Designing an antibody Fv against ribonuclease H

An arginine on a strand of ribonuclease H from Bdellovibrionales offers a binder three kinds of contact: a charged tip, a long stem to pack against, and a backbone that can hydrogen bond. The site extends from there across neighbouring strands to helices that mix charged and hydrophobic side chains. All structures and binding outcomes here are computed predictions, with no experiment behind them.

The target sequence: MKVLKAGSMLLPFLKSFFNRISAFFASQDAIEIYTDGSEKNGRGSWAYVIVKNGQVVHEASGKERKVTSTQMEMRAAIEALQSLSEPTSLKLFSDSRILIDTMTLWRNDWKQNSWLKPSGVAIPNIGLIQSLDCLDEKHRIEWAWVKAHAGISFNERCDELCRIARESLG

The starting Fv: VH: EVQLVESGGGLVQPGGSLRLSCAASGFTVSDYLIHWVRQAPGKGLEWVARILPSRDYINYADSVKGRFTISADTSKNTAYLQMNSLRAEDTAVYYCARPENPYVVLGLAYWGQGTLVTVSS VL: DIQMTQSPSSLSASVGDRVTITCRASQDVRFRLAWYQQKPGKAPKLLIYSADTLESGVPSRFSGSGSGTDFTLTISSLQPEDFATYYCQQYYTNIYTFGQGTKVEIK

Co-folded model of the target and the binder:
């Protein structure tokens, strides 16, 4: 005997997403954050775009030398979340598998193991990860991985902001 | 349409082995956490294991650690539960399940029909 | 592992009654709590996720509340089709755990 759940998935998923945000903050609009980080030849940049009801309401970028792309991806999320003045319910998009897996899977294992990998090896970027852990406690964040900038113009905007910031390092 | 279909259940003696399959359609197993959950006759639900195939990231319940192995074959879009050193208390209906998707909910939104494993001497 | 304890283990109620089921976690699980309904011979059905968010297609008489360690599932006006066993489940850690279940029987 098999049980089929087909046919209702896409519509309930979209409705469930909106209901989740609405139930947590009944009077608040849908908030999405798109982040990007990049690095080329020791030149790093990060960017984020905050979208409310389909409209960009805030964007920012930064640059830094001698960093990794992973550090810039984490910095983008930290800067975006720190820019929020109140506890907020939101969905945060990133194409960084490391960031998303860290925040949705790995950090709980590490916290239970004194912030060490199962092998006993130190966790790279632990300061950034602990900052993200603290910000996740302040906000109700749904961390979402996207393949190749799944957000249309908003992902392209983050990429553009990152490129401009990185190239300004000379 | 998302579907999960379990197979491979049956009668096995204590100490024996059995491999369960969870055939998926309507989605790619490599992108999702695939879970096994079991239910002994007349009893409650017990979480068993999960896998994220794209990262080979696996977690087991303590009750099965060392005896059960979860895996996936992305070319067949199928997850597996290899059960070794079976005990009478492993008798249960075994379900595979997955969350809605990584964007929204980690609760188990989709479930198969279950396959019965009976461990009896 | 985080233990999830449901109360009561079973209850009997009449159609139209308000039914309340509680779930207590042995550790703080924030809002990462789900509720499931299971009817005999069927796979579980997700009702509520994130402690208080109704899954699409679930009747509005179902609601969830709580955070941290104490959670409640409420059925505001029990219907004949609500005769089932209900489970809470935490997904805060990478090792998921279910409560032992609450069987709701109609008088």
């Amino acid at each position: 005997m098999k049980v089929l759940k087909a046919g209702s998935m896409l519509l309930p998923f979209l409705k469930s997403f909106f209901n989740r945000i609405s139930a947590f903050f009944a009077s608040q609009d849908a908030i999405e954050i798109y982040t990007d980080g990049s690095e080329k030849n020791g030149r790093g940049s990060w960017a984020y775009v905050i979208v409310k009801n389909g409209q960009v309401v805030h964007e920012a970028s930064g640059k830094e030398r001698k960093v990794t792309s992973t550090q810039m991806e984490m910095r983008a999320a930290i800067e975006a979340l720190q820019s929020l003045s109140e506890p907020t319910s939101l969905k945060l998009f990133s194409d960084s598998r490391i960031l998303i897996d860290t925040m949705t899977l790995w950090r709980n294992d590490w916290k239970q193991n004194s912030w060490l990998k199962p092998s006993g090896v130190a966790i790279p970027n632990i300061g950034l990860i602990q900052s993200l852990d603290c910000l996740d406690e302040k906000h109700r964040i749904e961390w979402a991985w996207v393949k190749a900038h799944a957000g249309i113009s908003f992902n392209e905007r983050c990429d553009e902001l990152c490129r401009i910031a990185r190239e300004s390092l000379g | 349409e998302v579907q999960l279909v379990e197979s491979g259940g049956g009668l096995v003696q204590p100490g024996g082995s059995l491999r369960l399959s969870c055939a998926a359609s309507g989605f790619t197993v490599s992108d999702y956490l695939i879970h096994w959950v079991r239910q002994a006759p007349g009893k409650g639900l017990e979480w068993v294991a999960r896998i994220l195939p794209s990262r080979d990231y696996i977690n087991y319940a303590d009750s099965v650690k060392g005896r059960f192995t979860i895996s996936a074959d992305t070319s067949k879009n199928t997850a597996y539960l290899q059960m070794n050193s079976l005990r009478a208390e492993d008798t249960a209906v075994y379900y595979c399940a997955r969350p809605e998707n990584p964007y929204v909910v980690l609760g188990l939104a989709y479930w198969g029909q279950g396959t019965l494993v009976t461990v009896s001497s | 592992d985080i233990q999830m304890t449901q109360s009561p283990s079973s209850l009997s109620a009449s159609v139209g009654d308000r039914v309340t089921i509680t779930c207590r976690a042995s550790q703080d699980v924030r809002f990462r709590l789900a509720w499931y309904q299971q009817k005999p011979g069927k796979a579980p059905k997700l009702l509520i996720y994130s402690a208080d968010t109704l899954e699409s297609g679930v009747p509005s008489r179902f609601s969830g509340s709580g955070s941290g360690t104490d959670f409640t599932l409420t059925i505001s006006s029990l219907q004949p089709e609500d005769f089932a066993t209900y489970y809470c489940q935490q997904y805060y850690t990478n090792i998921y755990t279910f409560g032992q279940g609450t069987k709701v029987e109609i008088k």

The prefixes H: and L: mark the binder's heavy and light chains, and residues without a prefix belong to the target. Numbering is sequential along each chain and follows no antibody scheme.

The arginine is R140. In the starting model, L:F31 lies against it, L:D52 forms a salt bridge with it, and L:S50 adds a backbone hydrogen bond. On the helical side, H:R55 pairs with D101, while H:Y57 covers L105 and W106 and hydrogen bonds to D109.

Step 1. With H:S54D, the predicted interface is far better than that of the starting design. This CDR-H2 serine only grazes the helical R97, whereas aspartate forms a salt bridge with it. The negative charge may also ease the repulsion between R97 and the neighbouring H:R55. The pose shifts, bringing H:V105 against L105 and costing H:R55 its packing on D101. The mutation is kept.

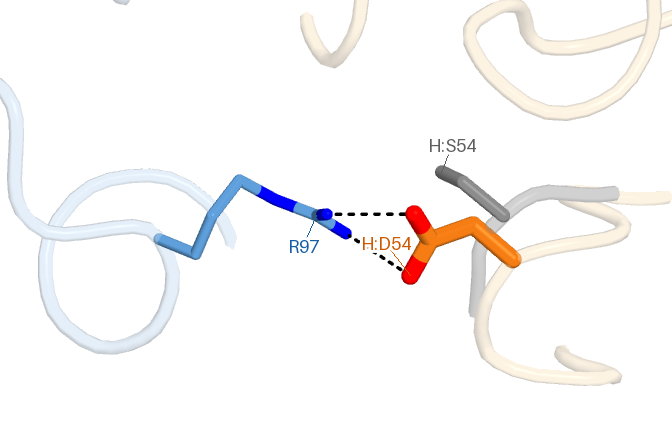
H:S54D beside R97, with the old side chain in gray, the new one in orange and the target in blue. Only one of the repeated predictions is pictured each time, with dashes for its possible hydrogen bonds; the discussion ignores those that don't recur across predictions.

Step 2. Following L:F31Y, predicted binding is greatly reduced. The CDR-L1 phenylalanine rests on R140, but the tyrosine variant cannot be placed reliably on the target. Tyrosine adds only a hydroxyl, so perhaps there is no room or polar partner for it at the tip of the ring. Phenylalanine stays.

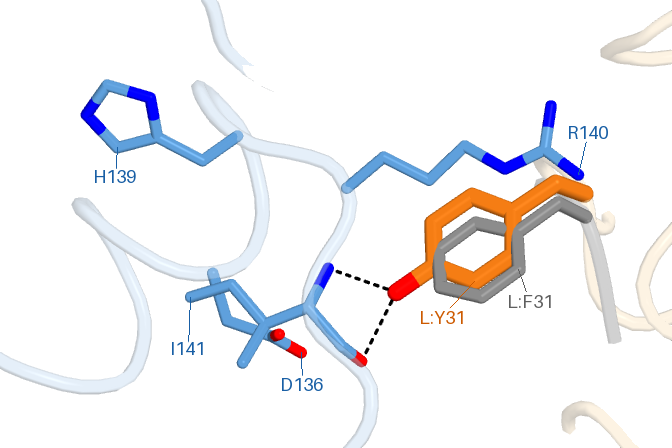
L:F31Y with target residues D136, H139, R140 and I141.

Step 3. Mutation L:R32L sends predicted affinity sharply down. In the best design so far, this CDR-L1 arginine sits near the like charge of R107 but also forms a salt bridge with D136. Leucine makes no lasting contact, and H:V105 comes away from L105. Removing a repulsion apparently does not pay when the replacement offers the target nothing, and the mutation is dropped.

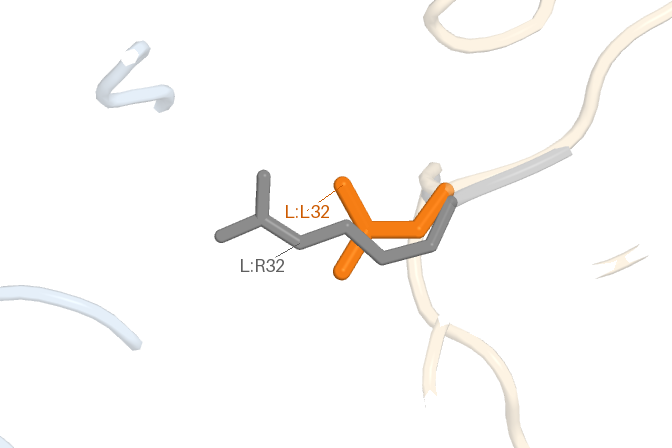
L:R32L, with the old binder laid onto the new pose and no target residue near enough to draw.

Step 4. The modelled interface for L:D52E is far worse than that of the best design so far. Aspartate in CDR-L2 pairs with R140, while glutamate leaves the binding pose uncertain. Since the charge is unchanged, the extra methylene probably spoils the geometry of the pair. Aspartate is retained.

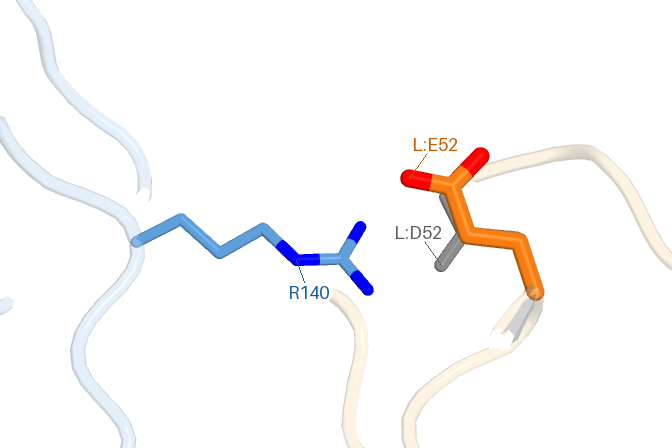
L:D52E beside R140, with the variant laid onto the earlier design's pose.

Step 5. After H:D54S + L:E55Q + L:T93S, binding is predicted to be much weaker. H:D54 supplies the salt bridge to R97, L:E55 in CDR-L2 has no stable contact, and L:T93 in CDR-L3 only brushes N108 and Q112. The variant has no dependable pose. Undoing step 1 is the likeliest cause, although the light-chain mutations may contribute. The set is discarded.

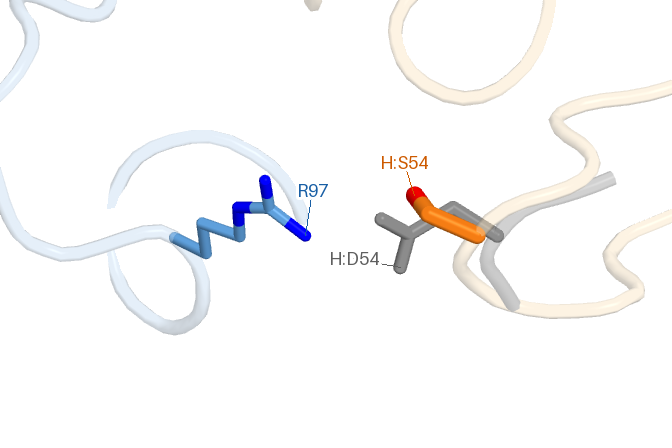
H:D54S beside target residue R97.

Step 6. For H:V105F, computed affinity falls steeply. This CDR-H3 valine sits against T104 and L105 on a helix, and with phenylalanine no convincing complex emerges. Both side chains are hydrophobic, which suggests that the ring is too large for the space. Valine stays.

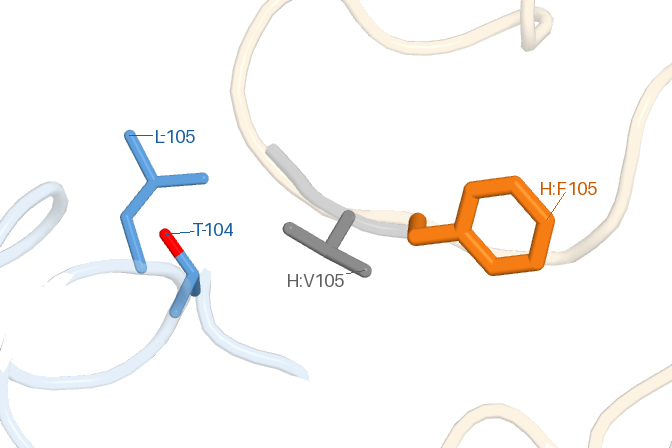
H:V105F with target residues T104 and L105.

Step 7. H:V104I + L:R30N + L:Y49F gives a predicted interface far poorer than that of the best design so far. L:R30 in CDR-L1 forms a salt bridge with D136, hydrogen bonds to the backbones of D136 and H139, and leans on E137. The other positions touch only lightly: H:V104 in CDR-H3 reaches I100 and the strand from W143 to W145, and the framework residue L:Y49 reaches E142. The variant's placement is unreliable. Short, neutral asparagine is a plausible culprit, but its effect is not isolated. None of these mutations is kept.

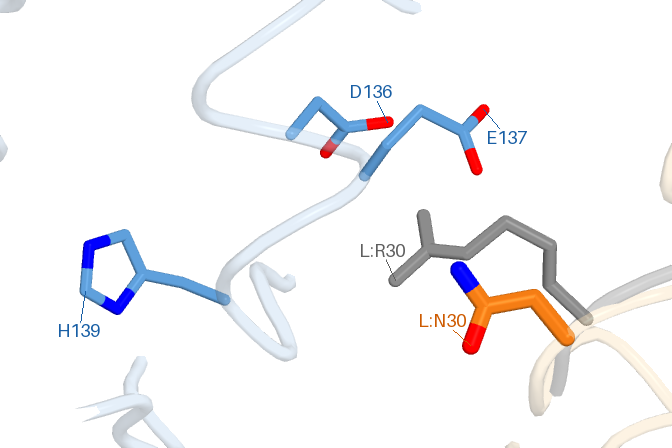
L:R30N with target residues D136, E137 and H139.

Step 8. Following H:P102N + L:T93S + L:I95V, predicted binding is enhanced. In CDR-H3, asparagine lies against W145, as proline does before the change. In CDR-L3, L:S93 gives up faint contacts with N108 and Q112, and neither L:I95 nor L:V95 engages the target steadily. Elsewhere, H:L33 loses its packing on L105, and L:R32 loses both its repulsion with R107 and its bridge to D136, so that bridge alone is unlikely to explain step 3. The contacts give no clear reason for the gain. All three mutations are carried forward.

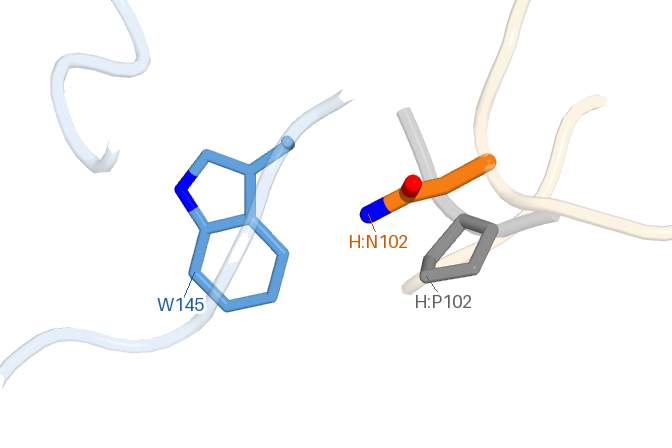
H:P102N beside target residue W145.

Step 9. With H:L52I + H:N59D + L:F31I, expected affinity is far down. In CDR-H2, H:L52 skims R97, D101 and L105, and H:N59 just reaches D109. The variant yields no trustworthy pose. Aspartate may repel D109, and isoleucine may be a poor substitute for the L:F31 ring on R140, but the effects cannot be separated. The step 8 design stands.

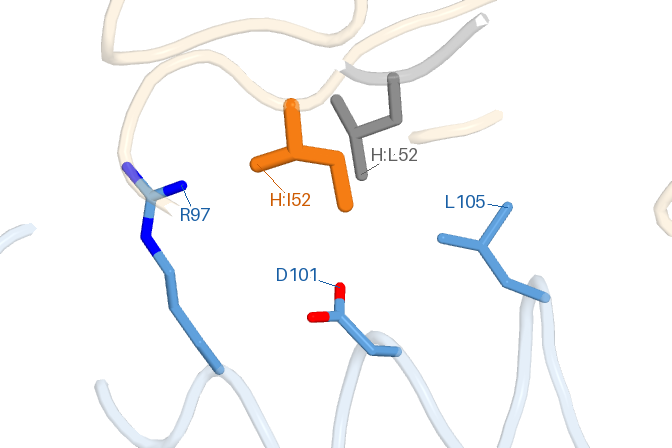
H:L52I with target residues R97, D101 and L105.

Step 10. The interface for H:E100K + H:N101Q + H:V104G is predicted to be better than that of the best design so far. All three lie in CDR-H3. Glutamine keeps asparagine's light touch on K91 and adds one on A144, both strand residues. The other two positions have no persistent contact before or after. A change in loop shape or charge may help, since the contacts explain little. The set is adopted.

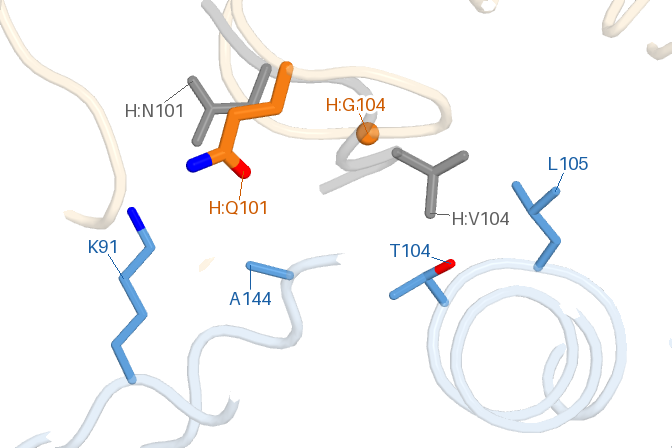
H:N101Q + H:V104G with target residues K91, T104, L105 and A144.

Step 11. Following H:L52V, predicted binding is essentially unaltered. The smaller CDR-H2 side chain still grazes R97 and L105 but no longer reaches D101. Meanwhile, H:N59 gains a hydrogen bond to D109 and L:N94 settles against L105. Added contacts need not mean a better interface, and leucine is retained.

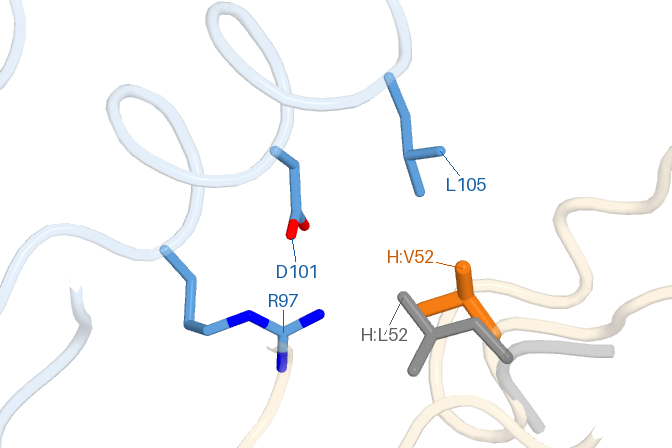
H:L52V with target residues R97, D101 and L105.

Step 12. H:L33M + L:F31P + L:Y49R takes computed affinity sharply down. Methionine in CDR-H1 is as marginal to L105 as leucine, proline still rests on R140, and the framework arginine gains a salt bridge with E142. However, H:R55 leaves W106, and hydrogen bonds disappear from L:R32 to the I141 backbone and from L:N94 to N108. Proline may distort CDR-L1, though it is not tested alone. The set is rejected despite its new charge pair.

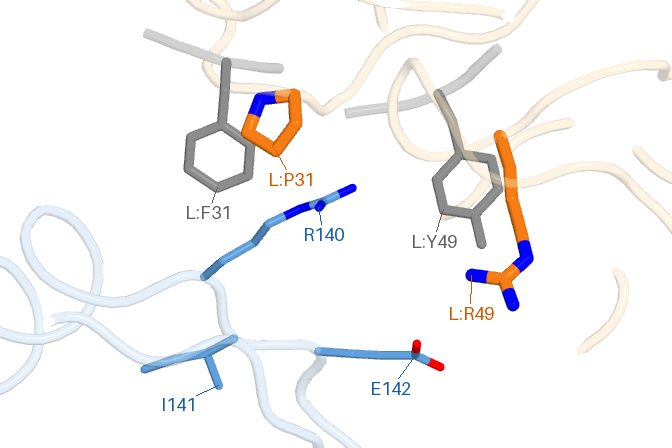
L:F31P + L:Y49R with target residues R140, I141 and E142.

Step 13. For L:S50P, the modelled interface is much worse than that of the best design so far. The backbone hydrogen bond from this CDR-L2 position to R140 survives, and the changes appear in the heavy chain. H:D54 loses its salt bridge with R97, H:N102 trades W145 for a backbone hydrogen bond to R97, and H:Y103 trades R97 for A144. The rigid proline may alter how the whole Fv sits. Serine stays.

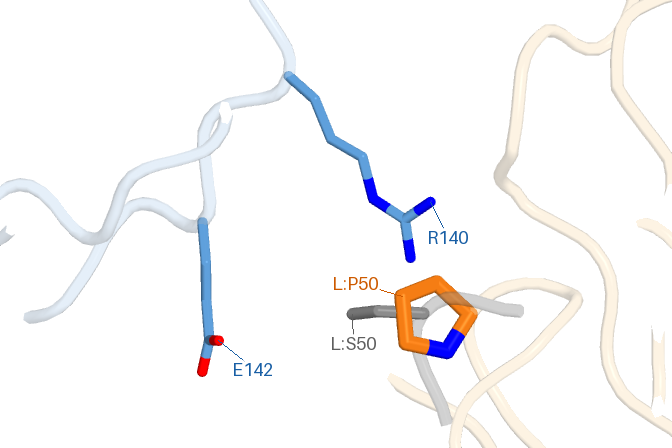
L:S50P with target residues R140 and E142.

Step 14. After H:N59Q + H:Y103L + L:R30Q, predicted binding is greatly reduced. H:Q59 remains at the fringe of D109. In CDR-H3, tyrosine lies against R97 and W145, whereas leucine meets I100 instead. L:Q30 only brushes D136 and E137, lacking arginine's salt bridge and backbone hydrogen bonds. H:L33 regains its packing on L105, but L:N94 loses hydrogen bonds to N108 and the L105 backbone. Losing the ring, the charge or both probably accounts for the drop, and the set is not kept.

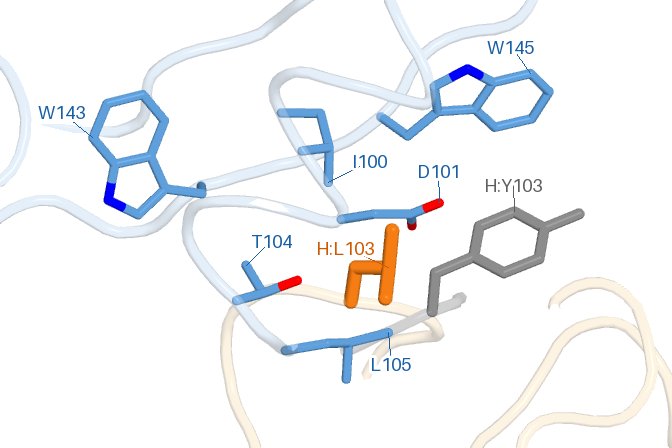
H:Y103L with I100, D101, T104, L105, W143 and W145, the old binder laid onto the new pose.

The best design overall comes from step 10 and carries H:S54D + H:E100K + H:N101Q + H:P102N + H:V104G + L:T93S + L:I95V. Its interface is modelled with confidence and is predicted to be far better than the starting one.

The final Fv: VH: EVQLVESGGGLVQPGGSLRLSCAASGFTVSDYLIHWVRQAPGKGLEWVARILPDRDYINYADSVKGRFTISADTSKNTAYLQMNSLRAEDTAVYYCARPKQNYGVLGLAYWGQGTLVTVSS VL: DIQMTQSPSSLSASVGDRVTITCRASQDVRFRLAWYQQKPGKAPKLLIYSADTLESGVPSRFSGSGSGTDFTLTISSLQPEDFATYYCQQYYSNVYTFGQGTKVEIK

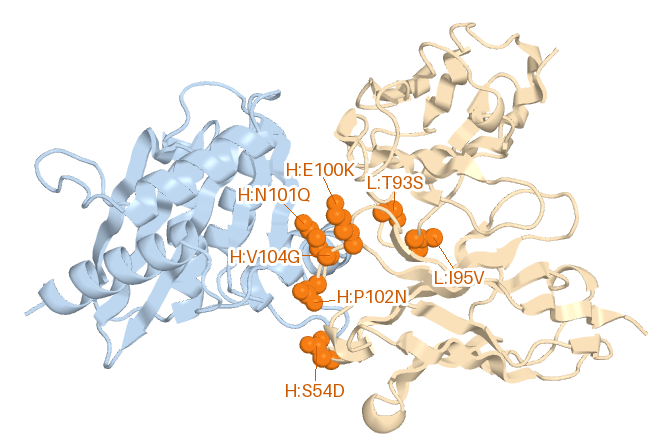
The final complex, with the target in pale blue, the binder in pale orange and side chains that differ from the start as orange spheres.

On the helical side of this target, the predictions favor aspartate at H:54 opposite R97, the only gain traced to a single mutation. They also favor compact valine over a bulky ring at H:105, against T104 and L105. H:R55, H:Y57 and L:N94 complete this face with a salt bridge to D101, packing on L105 and W106, and hydrogen bonds to N108 and D109, although none of them is varied.

Around R140, the predictions favor phenylalanine at L:31, serine at L:50 and the short acid at L:52, with arginine at L:32 reaching the I141 backbone. Arginine at L:30 for D136 and an aromatic ring at H:103 for R97 and W145 also appear preferred, on the weaker evidence of combined mutations. The room for change seems to lie at loosely engaged positions in CDR-H3 and CDR-L3. The predictions argue against prolines near R140, against removing the partners of charged target residues, and against enlarging well-seated side chains, even by one hydroxyl or methylene.